Mutating a nanobody against the allosteric domain of the aspartate carbamoyltransferase regulatory chain

The chemical problem at this site was how to cover two different surfaces with one small binder. On one side lay a loop rich in acidic residues, whose polar groups would give up water on binding. Beside it ran strands that mixed aromatic and aliphatic side chains with amides. The target was the allosteric domain of the regulatory chain of bacterial aspartate carbamoyltransferase, and the binder was a nanobody of 113 residues.

Target sequence: MKIDGIENGIVLDHIKAGKSMLVYKYLGLDSVKSPVALIQNCHSQKMGQKDIVKIAENIDLDLNVLGYIGPGITVNYIQDGKRVNKATLSLPDTLKNVLHCKNPRCITSTEQELPHIFKRIQGQKRQYRCIYCDTIAKNDDFE

Starting nanobody: QVQLQESGGGLVQAGGSLRLSCAASGNISSIYFTGWYRQAPGKEREFVAAIYSQVGPGYADSVKGRFTISRDNAKNTVYLQMNSLKPEDTAVYYCASGGLRYWGQGTQVTVSS

The predicted pose of the binder on its target:
């Protein structure tokens, strides 16, 4: 299968096979008006199989959100058909407004202007606690 | 709804330096990407340099080592420091943001030999 390259934008590579739809959801790619391609089950020497997302626009990209979804994802910035920069990711230590605290006694349940901030639990892969009430986040996309 | 204003262009001798500025106003919280592009008469517009949030800048091969892009968040301004200028750098320089939806009006850079 042949898929056209992009001239200006972003290529998200090394997405765990089957996770491209989570990337689409968490980045809000449904609001992007330029072409977006999700390519599932590509061959990868590194991973066996992978997903790829191509975005034909230099969108607002939050690397912390991407690192939370998959720290193995690589971000390729394309200009004039060439890669001009590359980012690799890690699990973020802190997430702001990515997870939302569900404890009804948390101050975030009554103070709508407060950001929902979670910190990674030391020694845990993808487990986060609310900074206000210490409630451990539950996220159905990963559980 | 971002407005971009370039400044700093002019005439300079080969080997000289110029610093271009791109001041942004409007909904600046939506500015993730700012890039510099240039167009010489009769040629296609080409990429020069870009600055992204959370990652280092990117450059076209023709300007690596000579041009430096930087951002001053307090002033909402992106700079292009152009050193060791060559006659082939002569062009109108444009800044762009918002996934290339917002463009400045351009500033002329002329490099004489």

Nothing was measured at the bench, so every structure and every outcome here was a computational prediction. Residues are numbered sequentially along each chain, not by an antibody scheme. Each step was made on the best design so far and compared with it.

In the starting model, the binder's CDR1 residues Tyr32 and Phe33 lay against the target's Asp60 and Asn58, respectively, and its CDR3 residue Arg101 formed a salt bridge with the target's Glu57. CDR2 reached the target's Leu63, in a helix, and Tyr77, Gln79, Asn85 and Ala87, on the strands. The framework residues Tyr37 and Phe47 met the target around Gln79.

Step 1, Tyr52Asp/Gln54Ile in CDR2, was predicted to bind far worse and was discarded. The binder's Tyr52 had rested on the target's Tyr77 and hydrogen bonded to Gln79, while its Gln54 had touched the target's Leu63 and bonded to that residue's backbone. The variant could not be placed reliably. Aspartate offers no ring and isoleucine no side-chain hydrogen bond, so either loss may have been responsible.

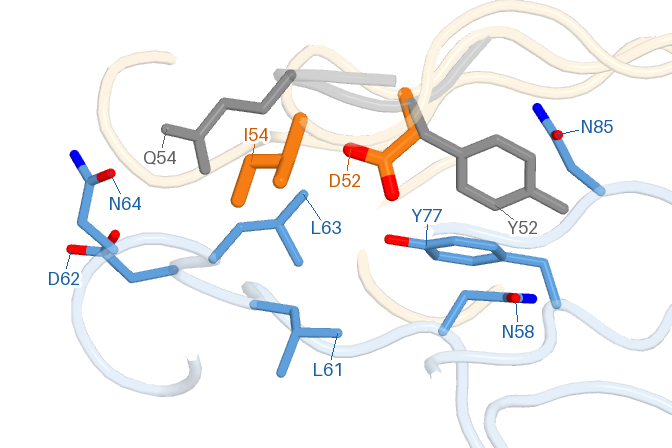
Tyr52Asp/Gln54Ile laid onto the earlier pose near the target's Leu63, Tyr77 and Asn85, with old side chains in gray, new ones in orange and target residues in blue. Here and below, any dashes link polar atoms that lie close in one sampled model; the text counts only contacts that most of the models share.

Step 2 introduced Tyr32Leu/Tyr52Trp/Gly99Ser, which ranked higher and became the best design so far. Leu32 kept the contact with the target's Asp60. Trp52 gave up the hydrogen bond to the target's Gln79 but spread across both Tyr77 and Asn85, as a broader ring can. In CDR3, where glycine had only grazed the target, Ser99 bonded to the backbone of the target's Asn58. The binder's Asp61 also gained a salt bridge to the target's Lys82, though some packing was lost elsewhere. No single mutation could be credited.

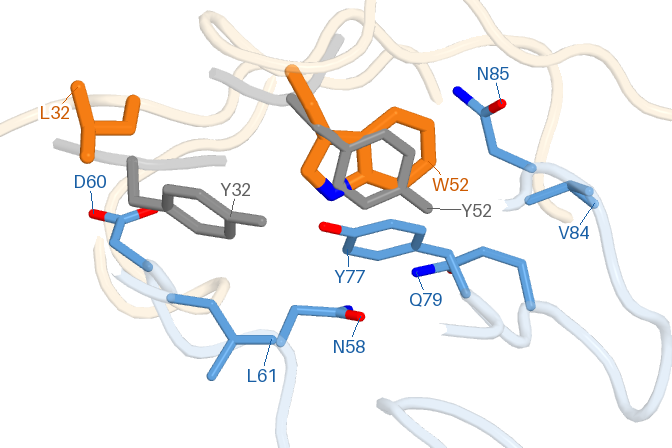
Tyr52Trp and Tyr32Leu with the target's Asp60, Tyr77, Gln79 and Asn85.

In step 3, Val55Gln/Gly58Tyr/Ser99Thr was expected to reduce affinity sharply and was dropped. No dependable pose emerged. The binder's Val55 had sat on the target's Tyr77 and Ala87, a patch that plausibly suits a compact nonpolar group. Its Gly58 had just brushed the target's Val84 and Asn85, and threonine added a branch next to the bond that Ser99 made with the loop. Crowding was a possible cause, since all three side chains grew.

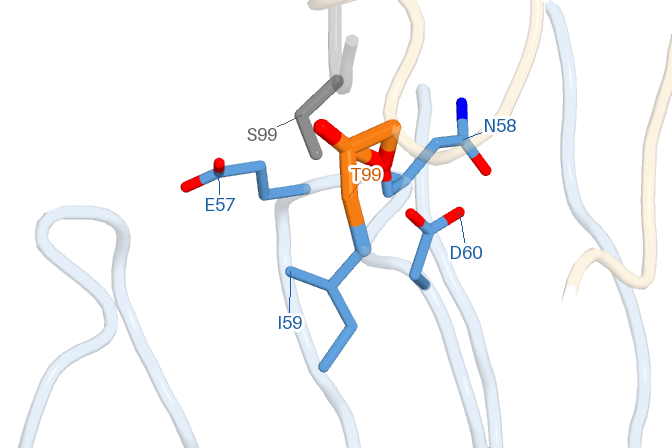
Ser99Thr beside the target loop from Glu57 to Asp60.

Step 4, Gly58Ala/Ser99Gly, ranked lower and was not kept. The binder's Ala58 now pressed on the target's Val84 and Asn85, but the neighboring Pro57 lost its backbone hydrogen bond to Asn85. Gly99 lost the bond to the target's Asn58 and hardly touched the loop. The added methyl may have nudged CDR2 off the strand, or glycine may have loosened CDR3.

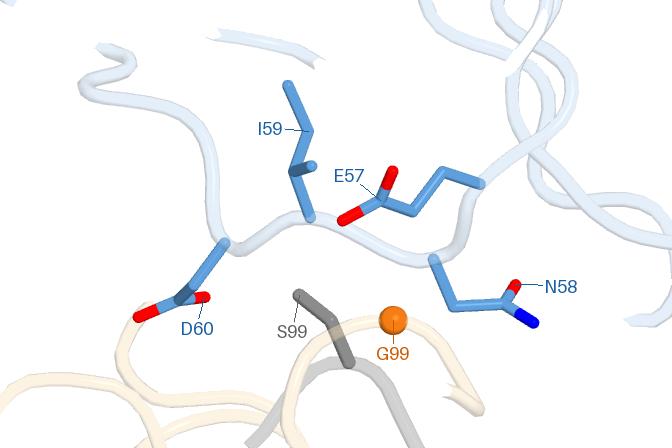
Ser99Gly with the target's Glu57, Asn58, Ile59 and Asp60.

With Ser30Arg in step 5, predicted affinity was essentially unchanged, and serine stayed. This CDR1 position had been at the fringe of the target's Asp60, and arginine found no lasting partner despite the acidic loop. A few contacts appeared elsewhere, including hydrogen bonds from the binder's Ser53 and Ser99 to the target's Asp60 and Glu57, respectively, without lifting the ranking.

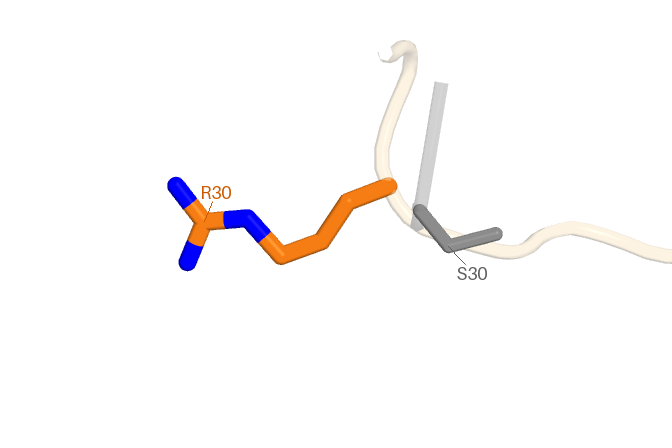
Ser30Arg, with no target residue close enough to be drawn.

Step 6 combined Gln54Leu/Gly56Tyr/Ser99Lys, and the variant ranked far lower and was set aside. It had no trustworthy pose. All three original residues had hydrogen bonded to the target: Gln54 to the backbone of Leu63, Gly56 through its own backbone to Asn85, and Ser99 to the backbone of Asn58. Leucine cannot replace the amide, and the two bulky residues may not have fitted where the chains ran so close.

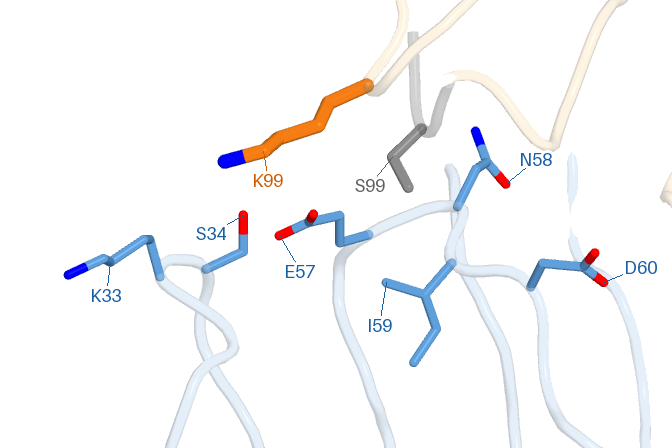
Ser99Lys near the target's Lys33, Ser34 and the loop from Glu57 to Asp60.

Step 7, Tyr59Ala/Leu100Asn, was expected to enhance affinity, and both mutations were carried forward. The binder's position 59 only skimmed the target's Val84, before and after. Leu100 had scarcely reached the target's Asn58, whereas Asn100 hydrogen bonded to it, a sensible pairing of two amides. The binder's Gln54 also picked up a hydrogen bond to the target's Asp62, and Tyr37 settled against the target's Gln79. Asn100 offered the more direct explanation, but it was not tested alone.

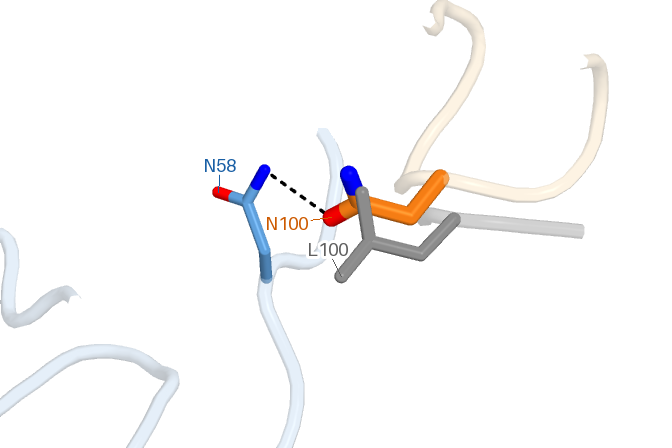
Leu100Asn next to the target's Asn58.

In step 8, Ser30Pro/Ser99Lys/Arg101Thr was predicted to bind worse and was rejected. Position 30 had been marginal, and Arg101 by now had no steady partner; neither replacement found one. The binder's Ser99, however, had been bonding to the backbone of the target's Asn58 and Asp60 and touching Ile59, and Lys99 kept none of this. The bonds from the binder's Asn100 and Gln54 to the target's Asn58 and Asp62 also went. Lysine was probably too long for this spot, whatever its charge offered, although the other mutations may have contributed.

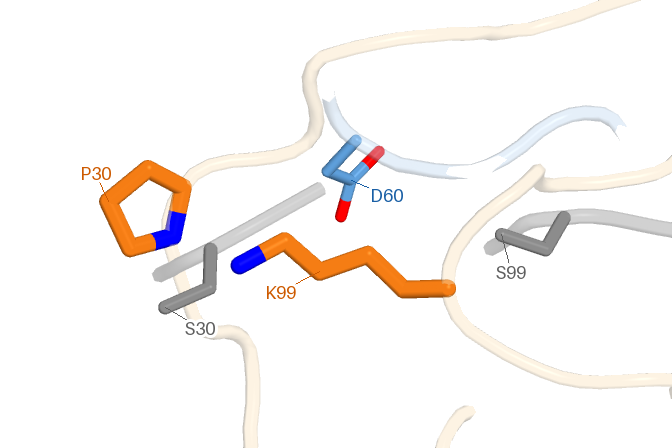
Ser99Lys and Ser30Pro with the target's Asp60, the old binder laid onto the new pose.

Step 9, Leu32Thr/Trp52Asp/Gly58Leu, ranked far lower and went no further. The nanobody adopted a different pose, in which Thr32 and Asp52 paired with the target's Lys119 and Leu58 lay on its Pro115. Those contacts came at the cost of Leu32 on the target's Asp60 and Trp52 on its Tyr77, Val84 and Asn85. As in step 1, aspartate at position 52 accompanied loss of the original pose, which suggested that the strands favored a ring there.

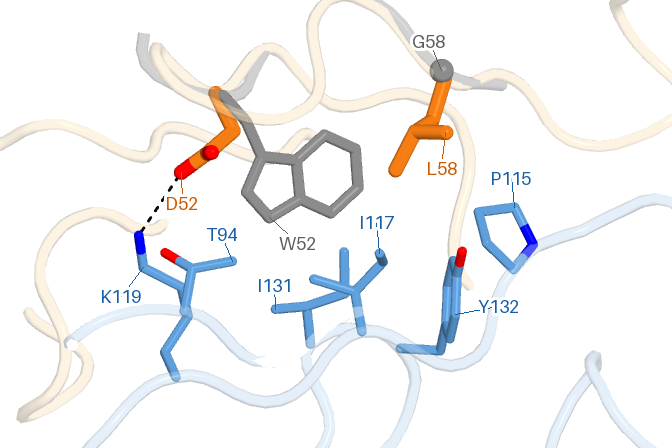
Trp52Asp and Gly58Leu near the target's Pro115 and Lys119, the old binder laid onto the new pose.

Step 10 made the single mutation Phe33Trp in CDR1, which was predicted to bind better and was adopted. Phenylalanine had simply rested on the target's Asn58. Tryptophan covered both Asn58 and Asp60 and hydrogen bonded to the Asn58 backbone, which its indole NH allows and a phenyl ring does not. The binder's Leu32 gained a backbone bond to the target's Asp60 and contacts with Leu61 and Asp62, while Ser99 lost its bond to the Asp60 backbone. The gain belonged to this mutation, probably because one side chain supplied both surface and a donor.

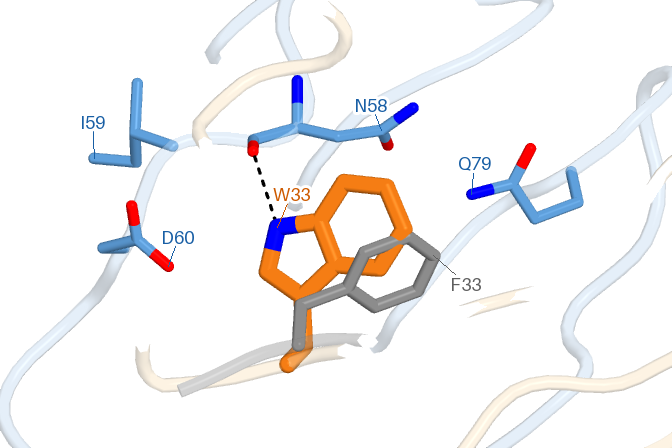
Phe33Trp with the target's Asn58, Ile59, Asp60 and Gln79.

Step 11, Gly58Lys alone, was expected to reduce affinity greatly and was abandoned. Glycine had made only glancing contact with the target's Val84 and Asn85, yet with lysine no convincing complex was found. Together with the earlier tyrosine, alanine and leucine variants, this suggested that the binder's position 58 had little room for a side chain, or needed the backbone freedom of glycine.

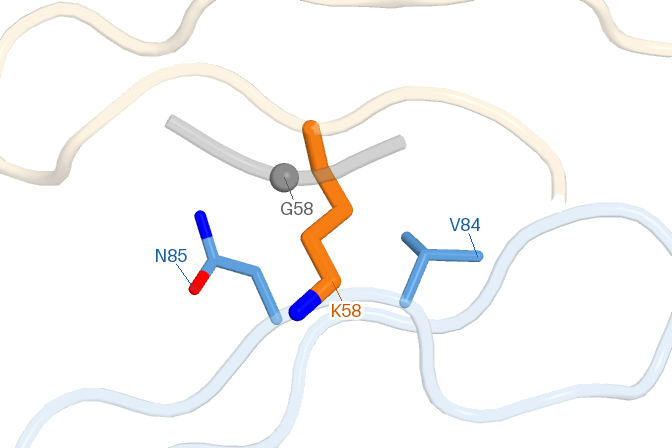
Gly58Lys beside the target's Val84 and Asn85.

In step 12, Trp33Ile/Gln54Tyr ranked far lower, and neither mutation was retained. Ile33 held on to the target's Asp60 but lost both the packing and the hydrogen bond at Asn58, and the binder's Leu32 came away from the target's Leu61 and Asp62. Tyr54 still bonded to the target's Asp62 and touched Leu63, but no longer bonded to the Leu63 backbone. Two bonds to the target's main chain were thus lost, and small gains elsewhere apparently did not compensate.

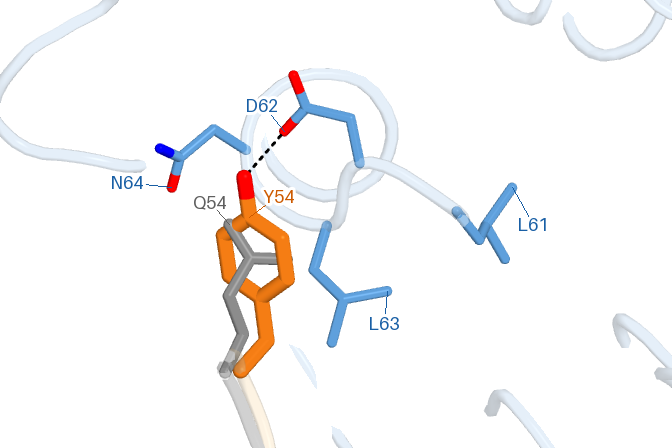
Gln54Tyr with the target's Leu61, Asp62, Leu63 and Asn64.

Step 13, Ser99Ala, ranked about level with the best design so far, which kept its serine. Ala99 lost the hydroxyl's bond to the backbone of the target's Asn58 but preserved the main-chain bond to that residue and the contact with Glu57. The hydroxyl therefore seemed dispensable in this design. Small size and backbone placement probably mattered more, which also cautioned against blaming step 4 on the missing hydroxyl.

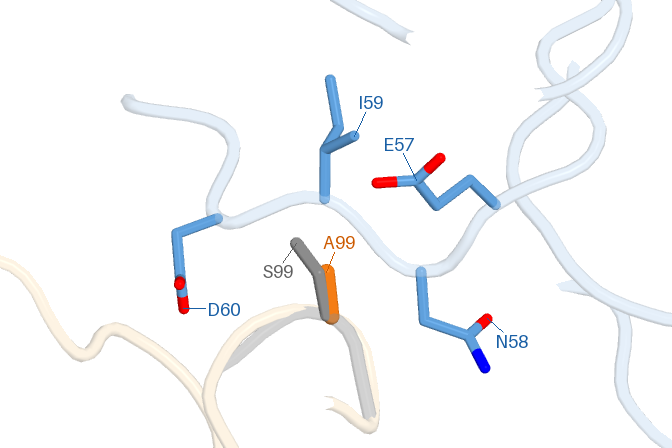
Ser99Ala against the target loop from Glu57 to Asp60.

For step 14, Ile31Gln/Gln54Asn, the prediction was worse binding, and the pair was left out. The binder's position 31 remained at the edge of the target's Asp60. Asn54 still touched the target's Leu63 but lost the hydrogen bonds to Asp62 and the Leu63 backbone, plausibly because its amide was one methylene short. The binder's Leu32 also lost its hold on the target's Asp60 and Leu61, a change that either mutation could have caused.

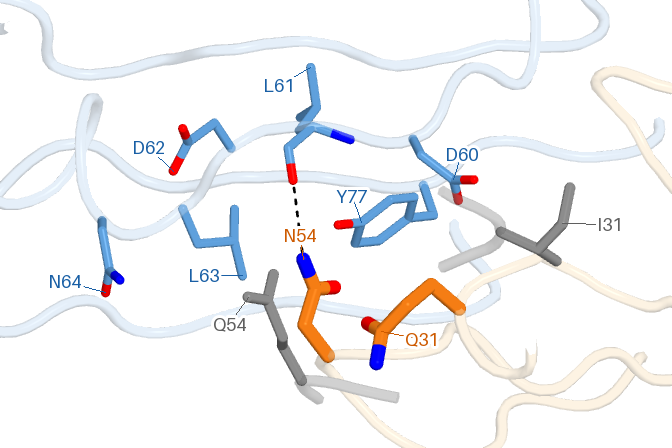
Gln54Asn and Ile31Gln with the target's Asp60 to Asn64 and Tyr77.

Step 15, Leu32Lys/Gly56Asn, was predicted to bind much worse and was not taken up. Lys32 touched the target's Asp60 without forming a salt bridge, and lost leucine's backbone bond to it and the contacts with Leu61 and Asp62. Asn56 preserved the backbone bond to the target's Asn85, but the binder's Pro57 lost its own, and Gln54 let go of the target's Asp62. Both CDR1 and CDR2 appeared to have loosened, and their shares could not be separated.

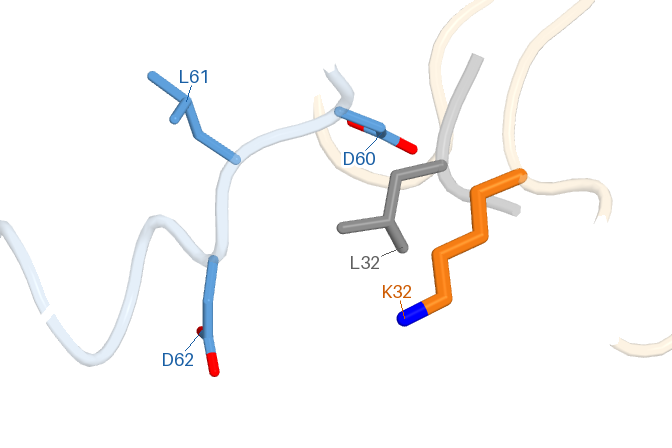
Leu32Lys with the target's Asp60, Leu61 and Asp62.

The best design overall was the one from step 10, carrying Tyr32Leu/Phe33Trp/Tyr52Trp/Tyr59Ala/Gly99Ser/Leu100Asn. It ranked far higher than the starting nanobody, and its interface was predicted with confidence.

Final nanobody: QVQLQESGGGLVQAGGSLRLSCAASGNISSILWTGWYRQAPGKEREFVAAIWSQVGPGAADSVKGRFTISRDNAKNTVYLQMNSLKPEDTAVYYCASGSNRYWGQGTQVTVSS

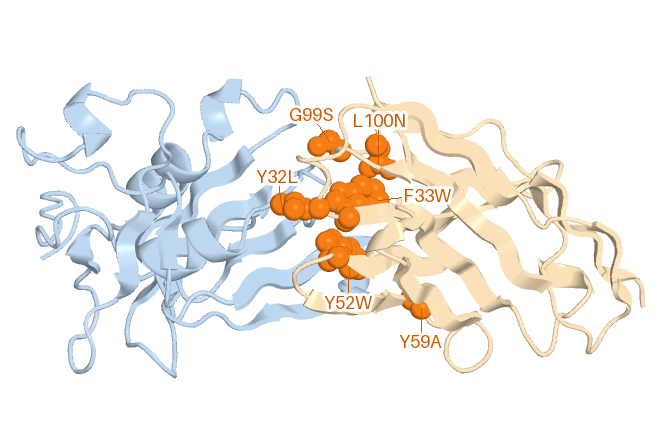
The whole final complex, with the target in pale blue, the binder in pale orange and the side chains that differ from the start as orange spheres.

Along the target's acidic loop and the helix beside it, the predictions favored close packing and hydrogen bonds, many to the backbone. The clearest preference was for a large ring with a donor at binder position 33, where tryptophan covered the target's Asn58 and Asp60. The best model also had leucine at 32 along the target's Asp60 to Asp62, a small serine at 99 (alanine served about as well), and asparagine at 100 facing the target's Asn58. Glutamine at 54 had the reach to bond to both the target's Asp62 and its Leu63 backbone, and every variant replacing it ranked lower, though always alongside other mutations.

On the strands, the favored design placed an aromatic residue at binder position 52 and a compact nonpolar one at 55 over the target's Tyr77. Glycines at 56 and 58 flanked Pro57, with the backbone of 56 and 57 bonded to the target's Asn85. The binder's Tyr37 and Phe47 held the target's Gln79, and its Asp61 paired with the target's Lys82. The predictions argued against a side chain at 58 and, less directly, against aspartate at 52 or larger residues at 56 and 99. They gave no support to adding positive charge merely because the loop was acidic: arginine at 30 made no difference, and variants with lysine at 32 or 99 ranked lower.